The target is the biotin carboxyl carrier protein of acetyl-CoA carboxylase.

Target sequence: MPEIRSPLPGSFYRRPAPGQPPFKEVGDKVEPGDVIGLVEVMKSFNEIRADVAGTILSFAVEDEEPVMAGAVLVELEG

Starting minibinder: LEEKYQKLDYLKNVLIQAIEDNPGMTKKEFERNARDEYKTMYRFVKKYLTAMNGGRYTPEVKRAVERITDEVWYGSTYPSLKAKFEDVQRRHQ

Here is the predicted structure of the unmutated complex.
């Protein structure tokens, strides 16, 4: 099962800013390089990009939730 | 439990690097950002220990979350961040 994992620990955000639509939703197709979320540490926001193509089956973590490095963020259908 | 401490140690190193990468951070900003990072660590520990207790967030789990978070934060993470912040300040004043 393909997955997108966080390379960094921090706080996970599904959207670029409050009040904005999420980068991606369940059912969306992603291509390598597509931004699927942000991870924030010490007020530094880091884009999390897909490294494989696929369709999003689920988000394994909720918006604004803390994640550790290596945490699964997205499950893909591949 | 030991795998959780390794992940928290990695978080410490990422936080240290973020301070190194922002030499313009003021002391007030450092203190604010550190308080926010304590809260993030607390939420990591809470999520982990609640899951280990079958998803039940009991008073006993709460006490363990507070104890473990404070031990890691004040025993290691925060002193390391403060030392790095002070070192960066000395090099860039």
């Amino acid at each position: 099962m393909p997955e997108i994992r966080s390379p960094l620990p921090g706080s996970f955000y599904r959207r670029p800013a409050p009040g904005q639509p999420p980068f991606k939703e369940v059912g969306d197709k992603v291509e390598p390089g597509d931004v699927i979320g942000l991870v924030e540490v010490m007020k530094s926001f880091n884009e999390i990009r897909a490294d494989v193509a696929g369709t999003i089956l689920s988000f394994a973590v909720e918006d604004e939730e803390p994640v550790m490095a290596g945490a699964v963020l997205v499950e893909l259908e591949g | 439990l030991e795998e959780k401490y390794q992940k928290l140690d990695y978080l410490k190193n990422v936080l240290i690097q973020a301070i190194e990468d922002n030499p313009g951070m003021t002391k007030k900003e450092f203190e604010r950002n550190a308080r926010d990072e304590y809260k993030t660590m607390y939420r990591f520990v809470k999520k982990y220990l609640t899951a280990m207790n079958g998803g039940r967030y009991t008073p006993e789990v709460k006490r363990a979350v507070e104890r473990i978070t404070d031990e890691v934060w004040y025993g290691s993470t925060y002193p390391s961040l403060k030392a790095k912040f002070e070192d960066v300040q000395r090099r860039h004043q």

Nothing here comes from a binding experiment; every structure and every effect is a computed prediction.

Re: p.Lys7Asn on this binder, it is predicted to bind about as well as the starting sequence. Binder position 7, in helix 1, rests against target Met68 as either lysine or asparagine, so the positive charge appears dispensable. Binder Phe44 loses contact with target Pro66 at no evident cost. The start remains the parent sequence.

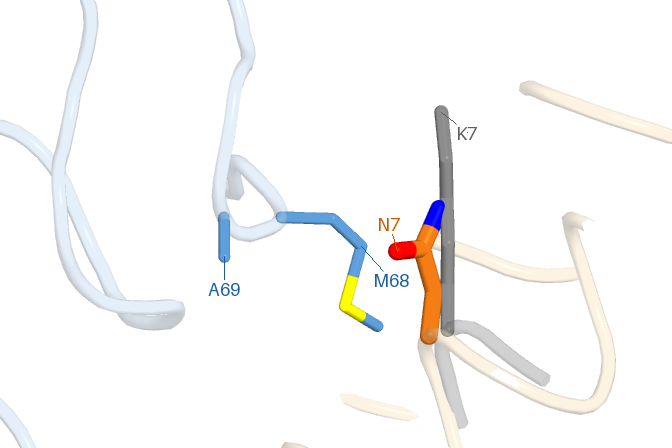
Close-up of p.Lys7Asn with target Met68 and Ala69, showing the old side chain in gray, the new one in orange and the target residues in blue. Throughout, dashed lines are the polar contacts of just the one model drawn; the text follows the consensus of the predictions, so the two can differ.

In the p.Lys4Leu variant, predicted recognition of the target is improved over the parent sequence. Neither side chain at this helix 1 position keeps a steady contact with the target. Elsewhere, binder Asn33 now packs against target Lys43, and binder Lys47 hydrogen-bonds to the backbone of target Pro66. The effect is presumably indirect, perhaps a change in how the helices settle. Leu4 is carried forward.

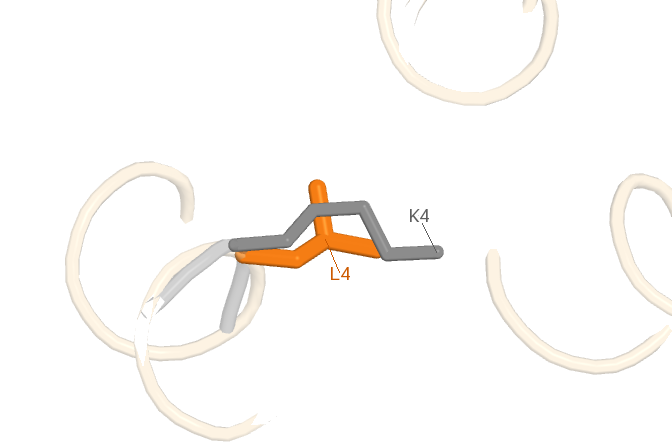
Close-up of p.Lys4Leu, with no target residue near enough to be drawn.

The p.Leu11Ile variant shows greatly reduced predicted binding. Binder Leu11, in helix 1, sits against target Pro9, and with isoleucine there is no reliable model of the complex. The two residues are equal in size, but isoleucine branches at the beta carbon, next to the backbone, and that shape may fit poorly against the proline ring. Leu11 stays.

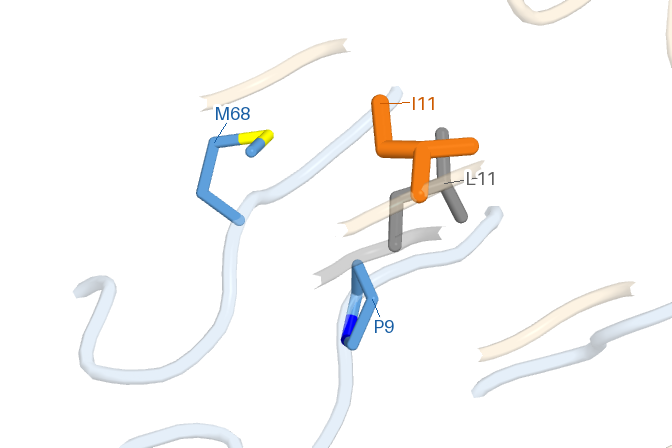
Close-up of p.Leu11Ile with target Pro9 and Met68.

After p.Arg43Met, the binder is expected to bind more loosely. Binder Arg43, in helix 2, lies along target Pro66 and hydrogen-bonds to the backbone of target Glu64. Methionine preserves the packing, but its side chain cannot donate a hydrogen bond, which probably explains the loss. The parent sequence keeps arginine.

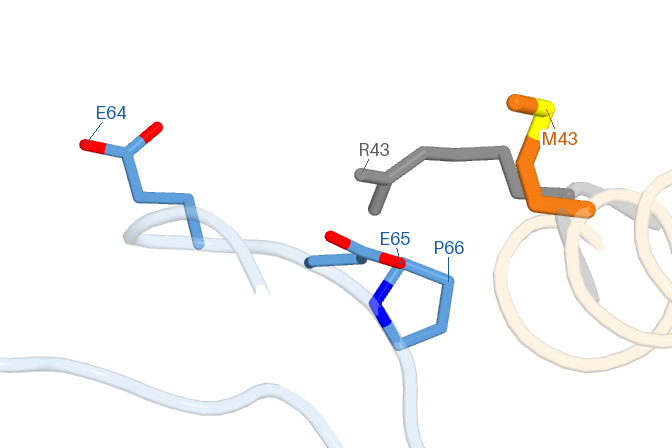
Close-up of p.Arg43Met beside target Glu64, Glu65 and Pro66.

Predicted binding strength for the p.Phe44Arg variant is lower than for the parent sequence. Binder Phe44, in helix 2, covers target Pro66 and Met68. Arginine still touches both and adds hydrogen bonds to the backbone of target Gly10 and Val67. However, binder Val14 loses target Leu8, and binder Lys47 loses its bond to target Pro66. The new bonds may not repay those losses and the cost of putting a charge on a nonpolar patch, and the mutation is dropped.

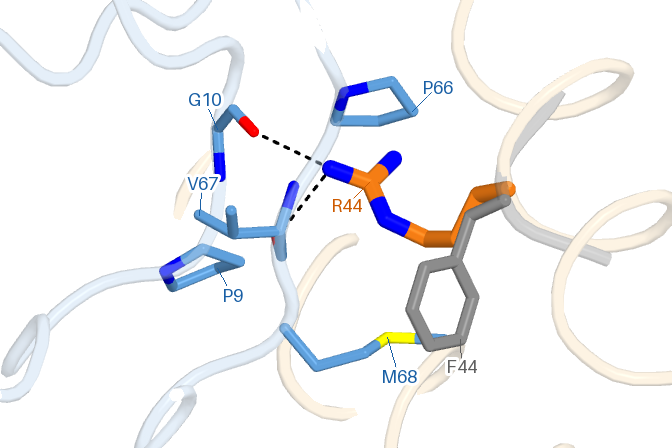
Close-up of p.Phe44Arg with target Gly10, Pro66, Val67 and Met68.

Re: p.Leu11Phe, the binder is modelled as binding much like the parent sequence. The ring keeps the contact with target Pro9 and reaches target Met68, while binder Lys47 gives up its hydrogen bond to target Pro66. Since a larger residue is tolerated, the trouble with isoleucine looks more like a matter of branching than of volume. Leucine is retained.

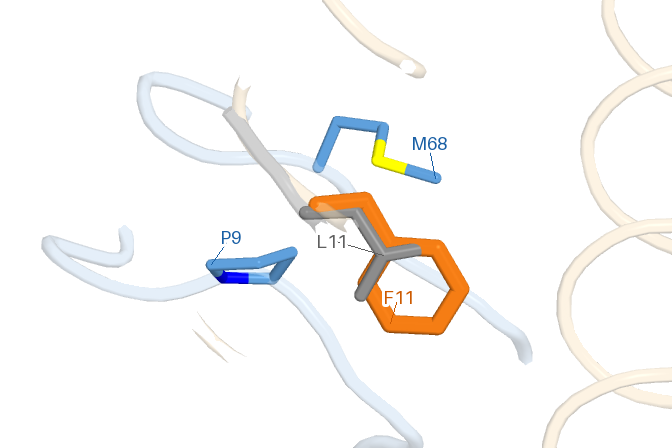
Close-up of p.Leu11Phe with target Pro9 and Met68.

In the p.Lys7Ile variant, computed recognition of the target is poorer than in the parent sequence. Isoleucine still meets target Met68, but binder Val14 no longer touches target Leu8. Given that asparagine is tolerated, this position may prefer a polar residue or one without a beta branch. Extra hydrophobicity beside a methionine is no guarantee of a gain, and Lys7 stays.

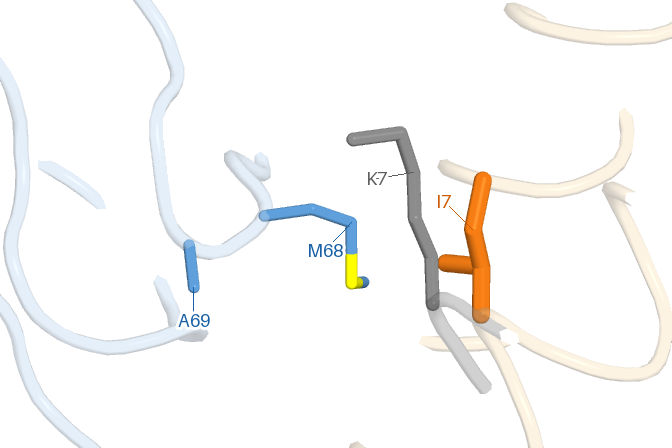
Close-up of p.Lys7Ile near target Met68 and Ala69.

The p.Lys7Asp/p.Leu8Glu variant shows sharply reduced predicted binding. In the parent sequence, binder Lys7 leans on target Met68, while binder Leu8 has no stable target contact. The variant cannot be placed on the target with confidence. Adjacent carboxylates near a nonpolar surface could be unfavorable, or losing the leucine could disturb the binder's own packing. Neither mutation can be singled out, and neither is kept.

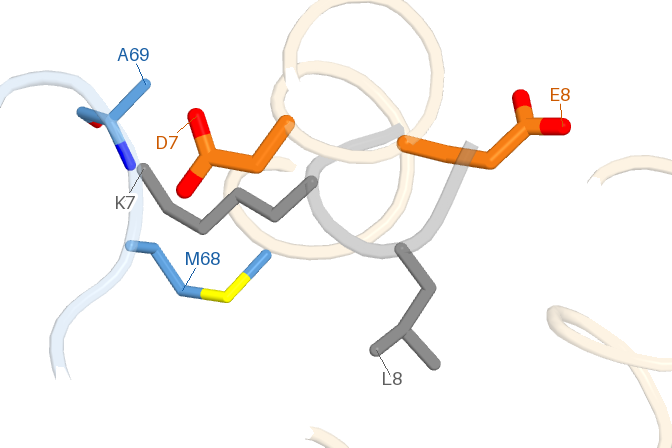
Close-up of p.Lys7Asp/p.Leu8Glu near target Met68 and Ala69.

After p.Val14Ala/p.Phe44Arg, the binder is expected to bind far more loosely. Binder Val14, in helix 1, normally touches target Leu8, Pro9 and Val41, and binder Phe44 touches target Pro66 and Met68. With both changed, no dependable binding arrangement emerges. The arginine alone does less damage to this same parent sequence, so trimming the valine probably adds to the harm by removing hydrophobic packing. Both mutations are set aside.

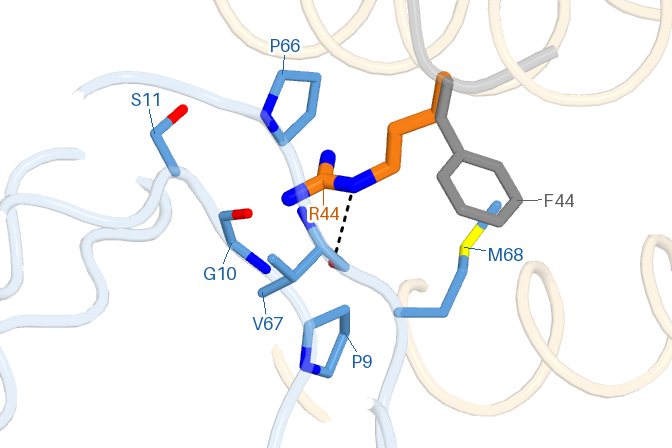
Close-up of the p.Phe44Arg mutation in this pair, with target Pro9, Gly10, Ser11 and Pro66 to Met68.

Modelled binding strength for the p.Arg43Glu variant is lower than for the parent sequence. Glutamate loses the hydrogen bond to the backbone of target Glu64 and only grazes target Pro66. Like methionine, it lacks a donor for that bond, and its charge may also be unwelcome near target Glu64 and Glu65. Arg43 is kept.

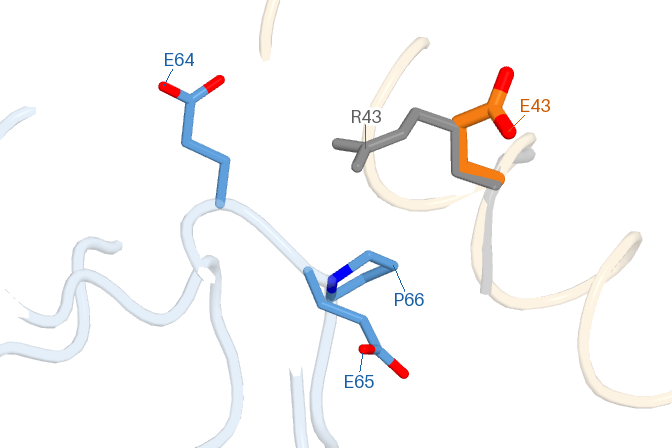
Close-up of p.Arg43Glu beside target Glu64, Glu65 and Pro66.

Re: p.Tyr10Ser, the prediction is a looser hold on the target. Binder Tyr10, in helix 1, packs against target Pro9 and Ala69, which serine can hardly reach. Aromatic rings pair well with proline, so the missing ring is the likely cause. The parent sequence is unchanged.

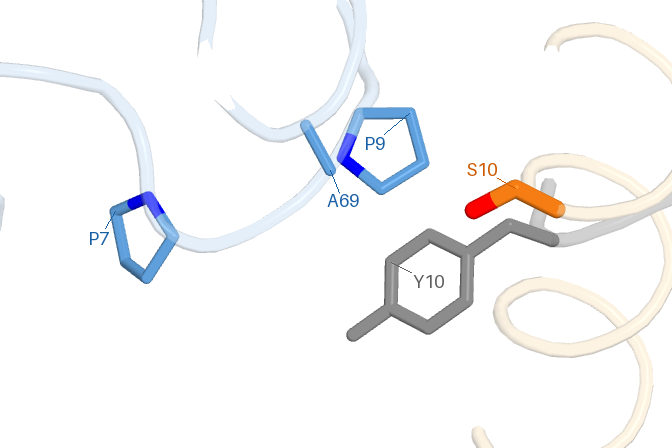
Close-up of p.Tyr10Ser with target Pro7, Pro9 and Ala69.

In the p.Phe44Met variant, predicted recognition of the target is improved over the parent sequence. Where phenylalanine contacts target Pro66 and Met68, methionine contacts target Pro9, Gly10 and Met68. Binder Lys7 also gains a hydrogen bond to the backbone of target Ala69. A flexible nonpolar chain may follow this surface better than a rigid ring, without the charge that arginine brings. Met44 joins Leu4 in the parent sequence.

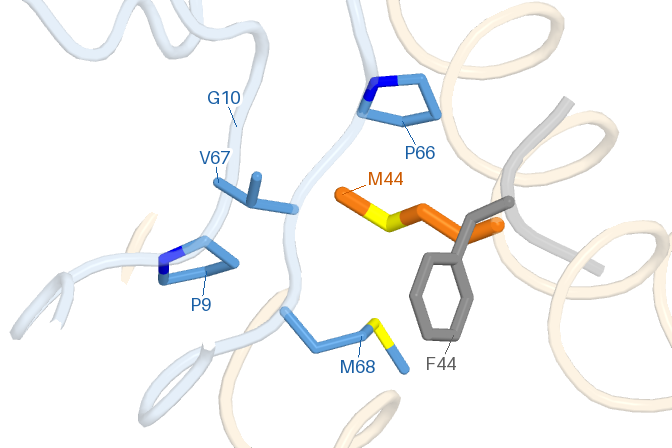
Close-up of p.Phe44Met with target Pro9, Gly10, Pro66 and Met68.

The p.Ala34Leu/p.Glu37Arg variant shows much weaker computed binding. Both positions are in helix 2 and face target Met42: binder Ala34 just brushes it, while binder Glu37 packs against it and hydrogen-bonds to its backbone. The variant yields no trustworthy complex. Crowding around the methionine and loss of the backbone bond are both plausible, but they cannot be told apart here. The pair is discarded.

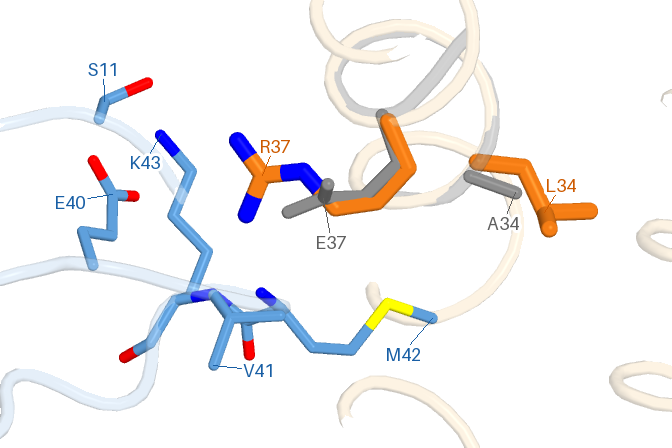
Close-up of p.Ala34Leu/p.Glu37Arg laid onto the pose of the parent sequence, with target Ser11 and Glu40 to Lys43.

After p.Lys7Trp/p.Met44Val, the binder is predicted to bind much more loosely. Binder Lys7 and Met44 approach target Met68 from different helices, with the lysine also bonding to target Ala69 and the methionine touching target Pro9 and Gly10. The variant's placement is too uncertain to give new contacts. A bulky ring on one side and a short, branched residue on the other may spoil the fit, though either could dominate. Neither goes forward.

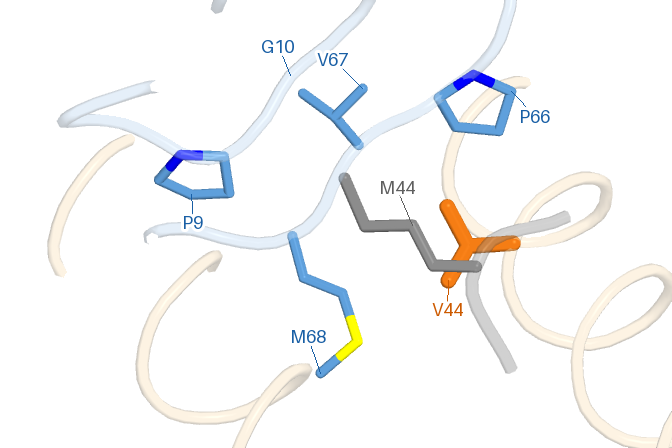
Close-up of the p.Met44Val mutation in this pair, with target Pro9, Gly10, Pro66 and Met68.

Predicted binding strength for the p.Lys7Asn/p.Leu15Ala variant is higher than for the parent sequence. Binder Asn7 keeps the lysine's packing against target Met68 and its bond to the backbone of target Ala69. Further along helix 1, Ala15 only skims target Val41 and Met42, where leucine makes proper contact. The surrounding contacts shift too: binder Glu3 gains target Met68, binder Tyr10 gains target Leu8, and binder Leu11 gains target Val41. In exchange, binder Val14 and Met44 leave target Pro9, and binder Ala18 leaves target Met42.

The smaller residue at position 15 may let the helix settle differently. The neutral result for p.Lys7Asn alone fits that reading, but it comes from a different background, so the gain belongs to the pair. Both mutations are carried forward.

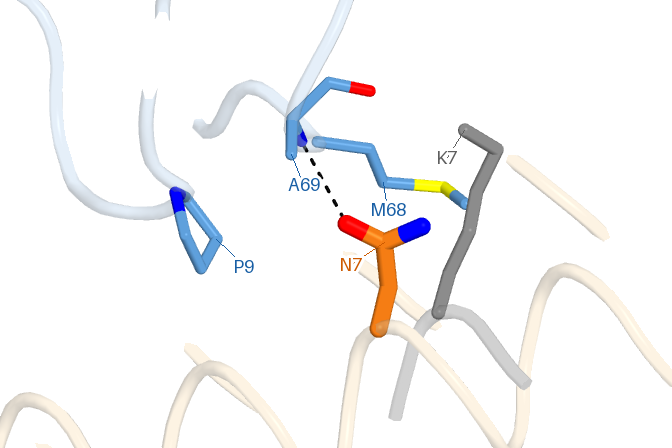
Close-up of the p.Lys7Asn mutation in this pair, with target Pro9, Met68 and Ala69.

Re: p.Arg43Met/p.Met44Phe, the binder is modelled as holding the target far more loosely. Binder Met43 stays against target Pro66 but loses the backbone bond to target Glu64. Binder Met44 touches target Pro66 and Met68 in the current parent sequence, whereas phenylalanine touches only the latter. Binder Glu3 also loses target Met68, although binder Val14 regains target Pro9. Each new residue is the poorer option in an earlier single comparison, so the penalties probably accumulate. Arg43 and Met44 remain.

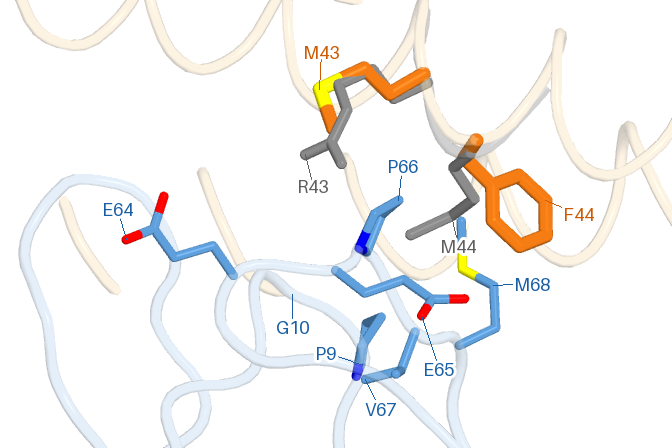
Close-up of p.Arg43Met/p.Met44Phe with target Pro9, Gly10 and Glu64 to Met68.

In the p.Glu3Lys variant, computed recognition of the target is about equal to that of the parent sequence. Either residue, near the start of helix 1, lies against target Met68. Reversing the charge makes little difference, which suggests that the contact uses the aliphatic part of the side chain. Glu3 stays.

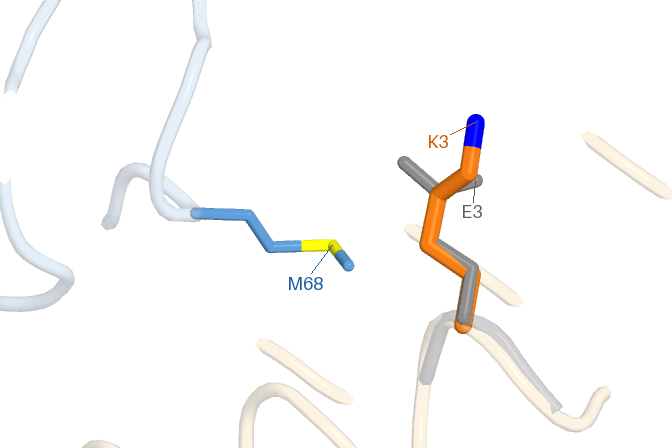
Close-up of p.Glu3Lys with target Met68.

The p.Glu37Ile/p.Arg43Phe variant shows greatly reduced predicted binding. Binder Ile37 still packs against target Met42 and binder Phe43 against target Pro66, but the hydrogen bonds to the backbone of target Met42 and Glu64 are gone. Binder Met44 also comes away from target Pro66 and Met68. Added contacts from binder Ala18 to target Met42 and from binder Thr40 to target Gly10 do not make up for this. The polar bonds probably help position helix 2, though the share due to Glu37 is not isolated. The pair is not kept.

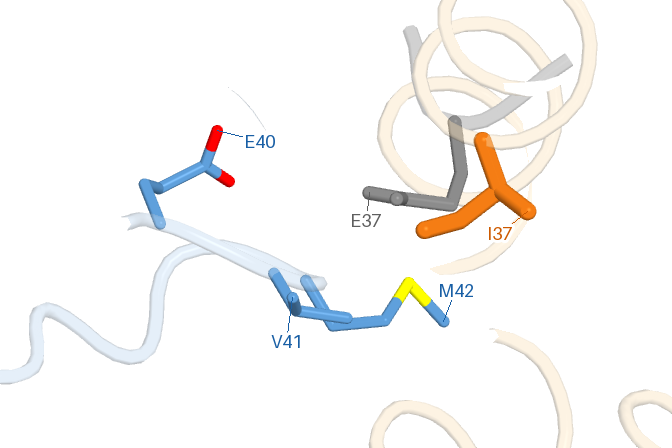
Close-up of the p.Glu37Ile mutation in this pair, with target Glu40, Val41 and Met42.

The best design overall is p.Lys4Leu/p.Lys7Asn/p.Leu15Ala/p.Phe44Met. It is predicted to bind far better than the start, and its interface is modelled with confidence.

Final sequence: LEELYQNLDYLKNVAIQAIEDNPGMTKKEFERNARDEYKTMYRMVKKYLTAMNGGRYTPEVKRAVERITDEVWYGSTYPSLKAKFEDVQRRHQ

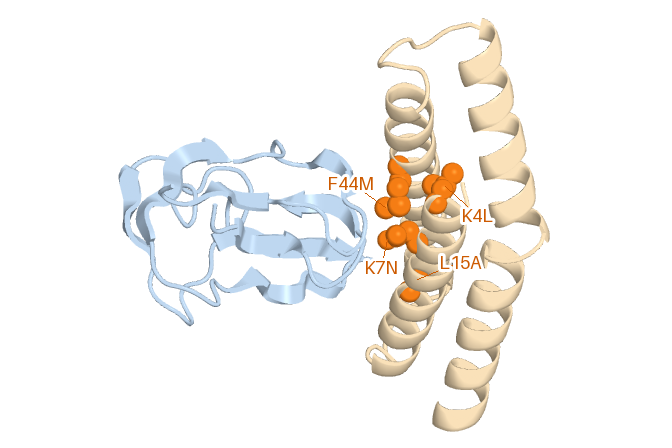
The whole final complex, with the target in pale blue, the binder in pale orange and the side chains that differ from the start as orange spheres.

For this target, the predictions favor well-fitted nonpolar packing held in place by hydrogen bonds to the target backbone. On binder helix 1, that means an aromatic Tyr10 over target Leu8, Pro9 and Ala69, leucine at position 11 against target Pro9 (phenylalanine is tolerated), and Val14 against target Leu8 and Val41. Binder position 7 suits asparagine or lysine beside target Met68 and Ala69. Binder Ala15 is favored together with Asn7, and Leu4 helps without a steady target contact.

On binder helix 2, the predictions favor Arg43 bonding to the backbone of target Glu64 and a flexible, nonpolar Met44 against target Pro66 and Met68. Binder Glu37 looks worth keeping for its bond to the backbone of target Met42, though it is only ever changed in pairs. The final model also has salt bridges from binder Asp36 to target Lys43 and from binder Lys47 to target Glu65, whose value is untested. The changes to avoid in the binder are isoleucine at 7 or 11, small residues at 10 and probably 14, an acidic pair at 7 and 8, added bulk at 34 and 37 together, tryptophan at 7 combined with valine at 44, arginine at 44, and loss of the hydrogen-bond donor at 43.